The surface that this binder covers on its target, a transcriptional repressor, has two neighboring parts. One is a helix that displays aromatic and aliphatic side chains among charged ones. The other is a glycine-rich loop between strands, where backbone groups are available for hydrogen bonds.

Target sequence: MEEKSEICILEKKGVKPTANRILVLRALLAAARPVSLPELEEVLERMDKSSIFRVLGLFLEHRVVHTIDDGSGALKYELCDGETACSVDDMHIHFHCEACRRTYCFKTLHIPSIVLPEGFVMQSVNYVVKGLCPDCASKRMDE

The binder is a 63-residue minibinder with two helices.

Starting sequence: QPFSYDEGNLEFGYLIAMRMYRMSMRMYRRYKALGGKYKESARNALKNAKWLLDLAKEFKALQ

Structure prediction before any mutation:
């Protein structure tokens, strides 16, 4: 965590910092990618699933996180990049590895501009690329 | 467990659990309709939905 503490991030989103909330935020920051509730359970050994879920619910309401449907059926959570990270301009391309089932966010890539026919209003777009991540691609030693 | 909940968490937990349950059921229905390679995705979504419904019932019973 560079200059900002978990406390500052939560306060900017209108969430009072508590021990549980800081622990969940820290785990999300350390993952630096969308993660599922089971994945959070694995790293948050001292929190039960219900407690983690409740913090995630609060984070959803305050736009600390948003959910990703990457096609796996698992609901994944990812930190919002800013106070309005759910706008079309702030949406990023996600990559789902079909081997290890991890999902990555390419924050330096952006959704291409789309010109809709007259009268259509874009509210959101979901851009998910599927393939093999570098680790899984390198394990494919065939040709 | 070792971490405390803030006041009102049970009612808030119920509302969020029901919202996430409905989302998981929509995912389930979509992947079930697609079929084929999405069979595992449908199974995962249904498993999550059942867990969320049980959790919502638990929050409701504790109020």
């Amino acid at each position: 965590m560079e200059e900002k503490s978990e406390i500052c991030i939560l306060e900017k989103k209108g969430v009072k910092p508590t021990a549980n909330r800081i622990l969940v935020l820290r785990a999300l920051l350390a993952a630096a990618r969308p993660v599922s509730l089971p994945e959070l359970e694995e790293v948050l050994e001292r929190m039960d699933k219900s407690s983690i879920f409740r913090v995630l619910g609060l984070f959803l309401e305050h736009r600390v996180v948003h959910t990703i449907d990457d096609g796996s059926g698992a609901l994944k959570y990812e930190l919002c990049d800013g106070e309005t990270a759910c706008s079309v301009d702030d949406m990023h391309i996600h990559f789902h590895c079909e081997a290890c089932r991890r999902t990555y966010c390419f924050k330096t890539l952006h959704i291409p501009s789309i010109v809709l026919p007259e009268g259509f209003v874009m509210q959101s777009v979901n851009y998910v690329v599927k393939g093999l991540c570098p680790d899984c691609a390198s394990k494919r030693m065939d040709e | 467990q070792p971490f405390s909940y803030d006041e009102g968490n049970l009612e808030f937990g119920y509302l969020i659990a029901m919202r996430m349950y409905r989302m998981s059921m929509r995912m389930y229905r979509r992947y079930k309709a697609l079929g084929g390679k999405y069979k595992e995705s449908a199974r995962n979504a249904l498993k999550n939905a059942k867990w969320l419904l049980d959790l919502a019932k638990e929050f409701k019973a504790l109020q």

The target helix carries F53, R54, G57, L58 and E61, and the target loop includes D69 through L75. Each candidate is made from the best design so far, the parent, and compared with it. All structures here are modeled, so every effect on binding is a prediction, not a measurement.

Take first L52K, in the binder's second helix, and its predicted consequence for complex formation: a loss. The parent's leucine rests against target F53, whereas the lysine variant cannot be placed reliably on the target. A likely reading is that a charged side chain is a poor substitute in this nonpolar contact.

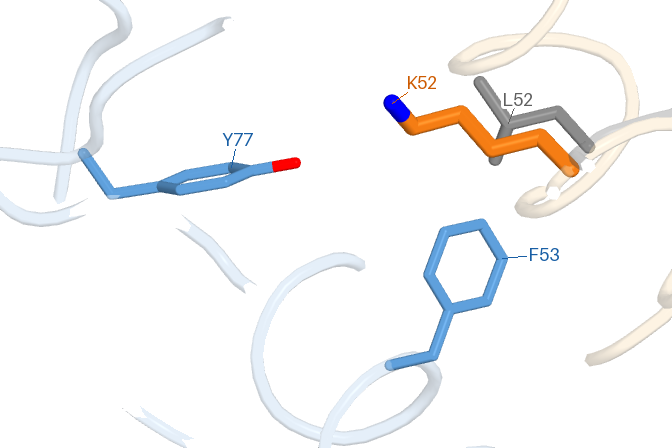
L52K near target F53 and Y77, with the old side chain in gray, the new one in orange and target residues in blue. The close-ups each come from a single predicted structure, whose polar contacts are dashed; the text follows the consensus of the predictions, so the two can differ.

With A45V/L52A/L55H, the modeled association with the target seems to deteriorate. In the parent's second helix, L52 and L55 both lie against target F53, and A45 grazes target G73. Shortening one leucine and making the other more polar may uncover the ring, but the new pose is uncertain and no single mutation can be blamed.

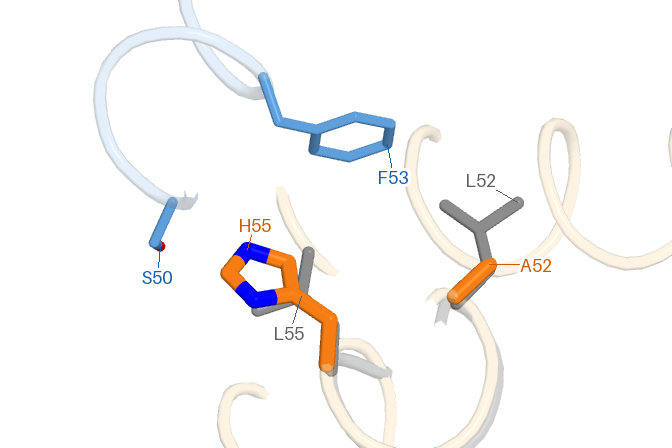
L55H and L52A near target S50 and F53, with the variant laid onto the parent's pose.

Carrying R30N in its first helix, the binder is expected to attach about as firmly as before. The arginine forms a salt bridge with target D69, which neutral asparagine cannot do. That bridge may therefore be dispensable, although the variant has no dependable pose to check this against. The parent keeps R30.

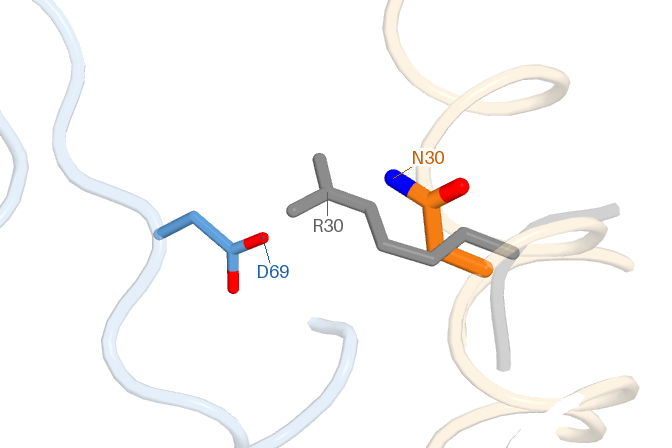
R30N beside target D69.

Under S4G/D6E/N44S, the interface is predicted to weaken. In the parent, S4 has no steady partner, D6 only brushes target R21, and N44, in the second helix, hydrogen bonds to the backbone of target S72 while lying against G73. Serine may be too short to do the same, but the mutations come together and the binding geometry is unresolved.

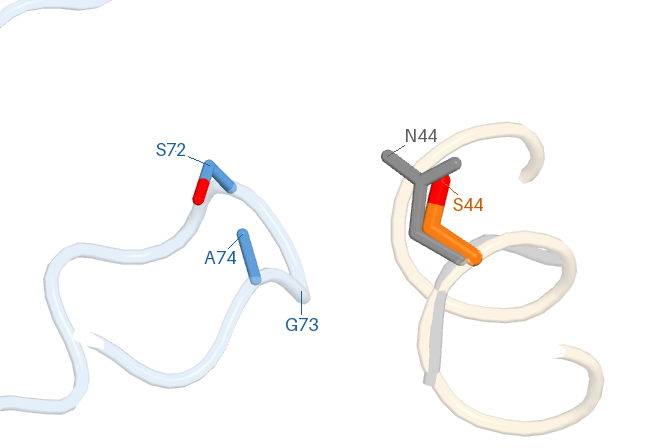
N44S near target S72, G73 and A74, with the variant laid onto the parent's pose.

For Y38A, in the loop between the binder's helices, the computed consequence is a loss in binding. The tyrosine makes only glancing contact with target G71 and K130, and the alanine variant finds no trustworthy pose. Such light contacts do not explain the result; perhaps the ring also supports the shape of its own loop.

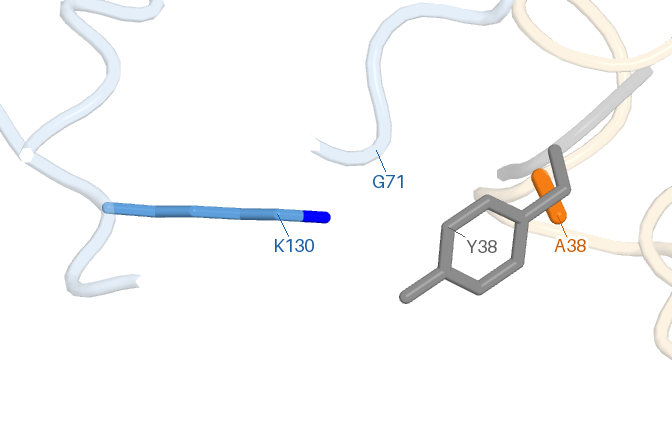
Y38A near target G71 and K130.

With N44Q/A45M/L52E, the predicted association worsens. These mutations lengthen the side chain that bonds to the backbone of target S72, add bulk beside target G73, and put a carboxylate where leucine meets target F53. Any of these could be costly, and the model offers no reliable arrangement to distinguish them. The starting design remains the parent.

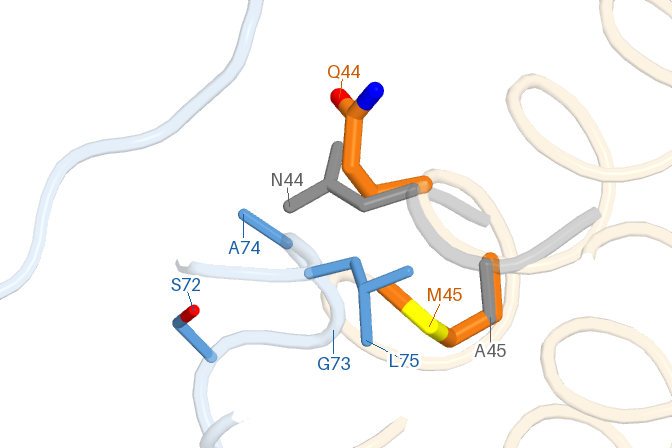
N44Q and A45M near target S72, G73, A74 and L75, with the variant laid onto the parent's pose.

Carrying Y5I in its N-terminal loop, the binder is predicted to attach much more firmly. The tyrosine has no steady contact, while the isoleucine lightly touches target R21, L58 and H62. Elsewhere, binder Y31 gains packing against target G73, and binder M20 loses it against target Y77. A compact aliphatic side chain may let the loop settle by the target helix, though these small changes hardly account for so large a gain. Y5I is carried forward.

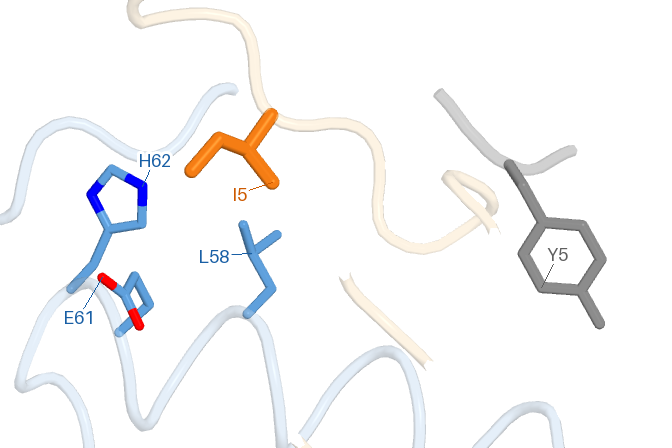
Y5I near target L58, E61 and H62, with the old binder laid onto the new pose.

Under M23Q, in the first helix, the modeled interface becomes much weaker. Methionine sits against target L75, and with glutamine the complex is no longer well defined. The two side chains are similar in length, so the probable difficulty is a polar amide facing a leucine, whose side chain offers it no hydrogen bond.

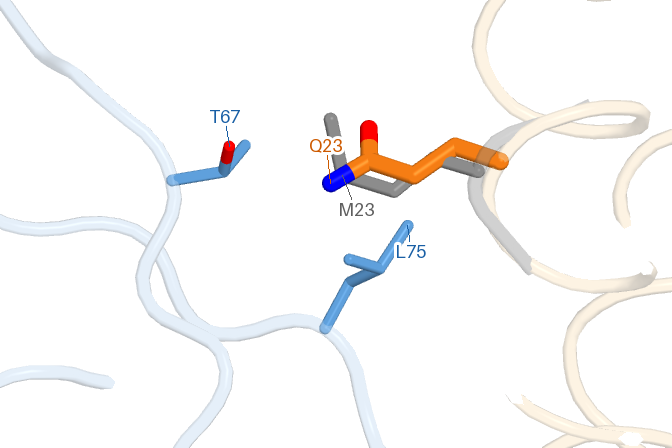
M23Q near target T67 and L75.

Now take G13M and its predicted effect on complex formation: a large gain. The glycine, in the first helix, makes no lasting contact, but methionine reaches target F53 and R54. It plausibly fills empty space beside the ring and the arginine's aliphatic stem, and methionine also favors a helix more than glycine does. This candidate becomes the parent.

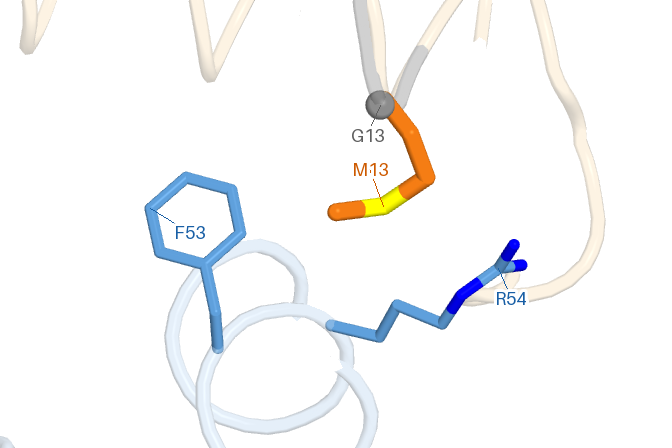
G13M beside target F53 and R54.

With M20A/M23I/L62Q, the computed association deteriorates. Binder M20 spans target F53, L60 and L75 from the first helix, whereas alanine reaches only F53. Isoleucine at binder position 23 still meets target L75, and Q62, at the end of the second helix, just brushes target R54. The lost packing at position 20 is the natural suspect, but this candidate alone cannot establish that.

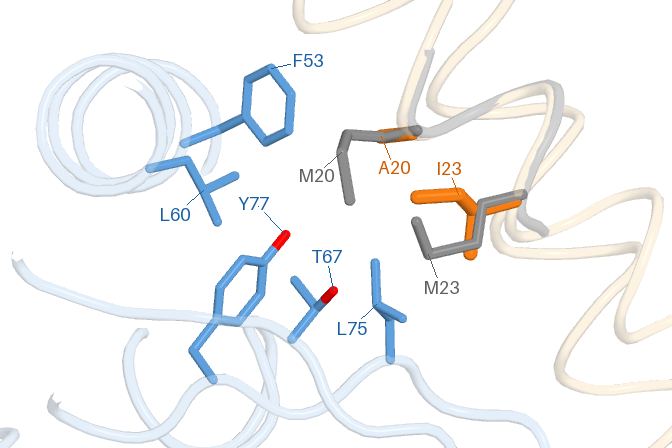
M20A and M23I among target F53, L60, T67, L75 and Y77.

Carrying I16M in its first helix, the binder is expected to attach far less firmly. Isoleucine presses on target F53; methionine scarcely reaches it, and the pose shifts. Binder D6, N48 and W51 pick up target L58, A74 and P38, respectively, while binder F12, M20 and M27 lose target E61, L60 and D69. The branched isoleucine may seat the helix in a way that flexible methionine cannot.

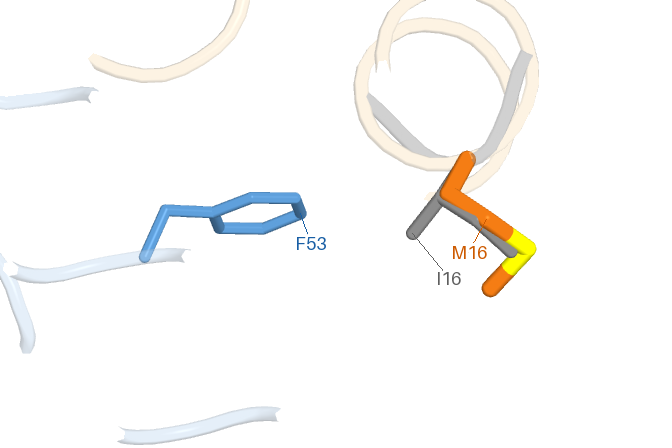
I16M beside target F53, with the old binder laid onto the new pose.

Under M23I alone, the predicted interface becomes neither clearly stronger nor weaker. Contact with target L75 lightens but survives. Set beside the glutamine result, this suggests that nonpolar character matters more here than exact shape. The parent retains methionine.

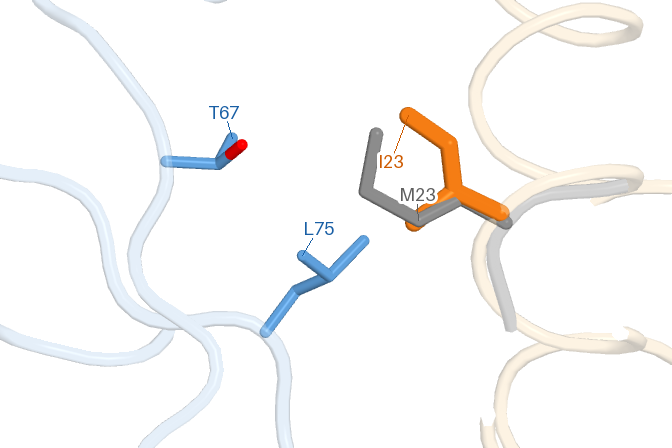
M23I near target T67 and L75.

For L62Q alone, the computed effect on binding is essentially nil, and the parent stands. Leucine has no steady target partner, and glutamine only skims target R54. Since M23I and L62Q are each neutral on this parent, M20A is the likeliest cause of the earlier combined loss, though it is not tested alone.

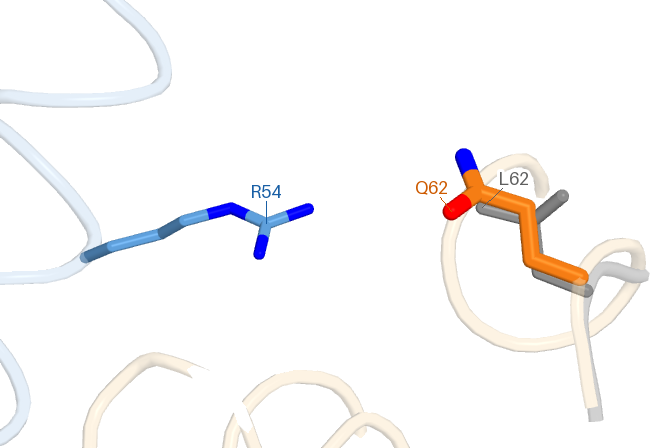
L62Q near target R54.

With G8N/L15Y/S24Q, the modeled association seems to improve. In the first helix, S24 has no steady contact, but Q24 hydrogen bonds to the backbone of target G73 and L75 and lies against L75. Binder Y15 newly grazes target E61, and loop residue N8 brushes target R54 as the glycine does. Binder I5 and E7 also gain packing on target E61 and V55, respectively, and binder D6 forms a salt bridge with target R21, while binder S41 loses packing on target S72. Glutamine's reach to the backbone is an attractive explanation, but credit belongs to the set, and all three mutations enter the parent.

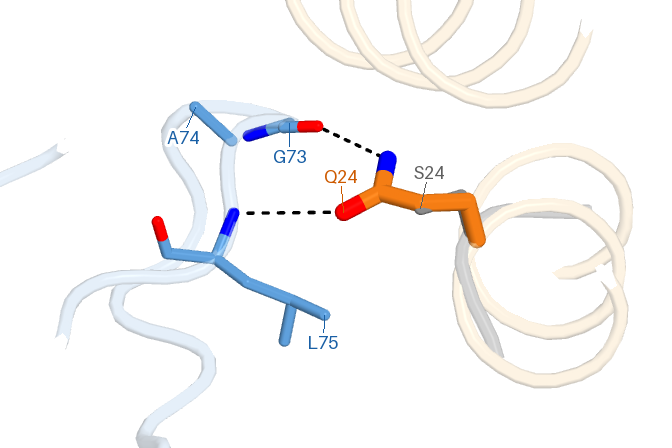
S24Q beside target G73, A74 and L75.

Carrying F12W in its first helix, the binder is predicted to hold on much less firmly. Phenylalanine covers target G57, L58 and E61, while tryptophan keeps only E61. Binder F59 gains contact with target F53, but binder D6, E7 and M13 lose their respective interactions with target R21, V55 and F53. The larger ring probably fits poorly over the target's glycine and disturbs its neighbors, so F12 stays.

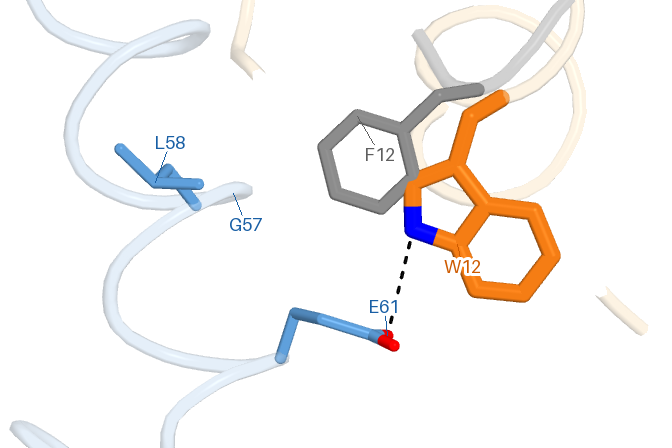
F12W near target G57, L58 and E61.

Under M23I, now made in the parent containing Q24, the computed interface keeps about the same strength. Isoleucine lies against target L75 just as methionine does, again suggesting that either hydrophobic side chain serves. The parent is unchanged.

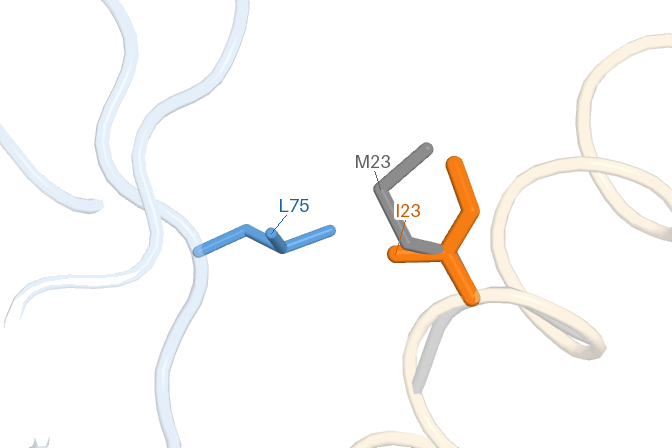
M23I beside target L75, with the old binder laid onto the new pose.

The best design overall carries Y5I/G8N/G13M/L15Y/S24Q. It is predicted to bind far better than the starting design, and its interface is modeled with confidence.

Final sequence: QPFSIDENNLEFMYYIAMRMYRMQMRMYRRYKALGGKYKESARNALKNAKWLLDLAKEFKALQ

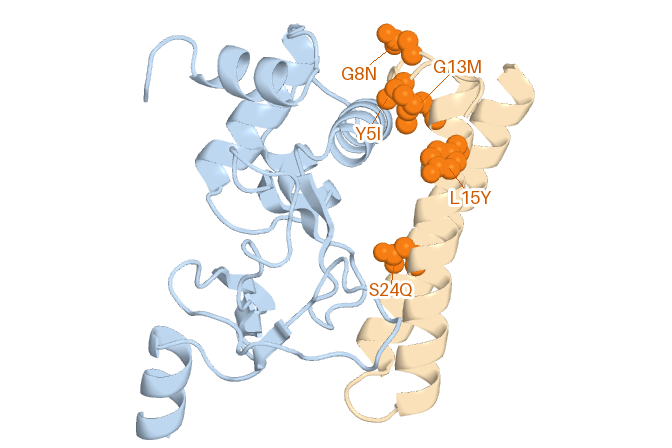
The whole final complex, with the target in pale blue, the binder in pale orange and side chains that differ from the start as orange spheres.

The predictions favor a binder that surrounds target F53 with nonpolar side chains, here M13, I16, A17 and M20 from the first helix and W51, L52 and L55 from the second. Shape matters as well as hydrophobicity: binder position 13 prefers methionine to glycine, 16 prefers isoleucine to methionine, and 20 probably needs length. Nearby, the models favor phenylalanine at 12 over target G57, isoleucine at 5, and methionine or isoleucine at 23 against target L75.

Around that core, the favored design is polar. Binder Q24, Y31, S41, N44 and N48 hydrogen bond to the backbone of the target loop, and binder Y38 bonds to target K130. Salt bridges join binder D6 and E7 to target R21, and binder R19, R30 and K37 to target E61, D69 and E98, respectively, although R30 appears replaceable. The predictions argue against a charge at binder position 52, a polar amide at 23, tryptophan at 12, methionine at 16, and trimming Y38, or probably M20, to alanine.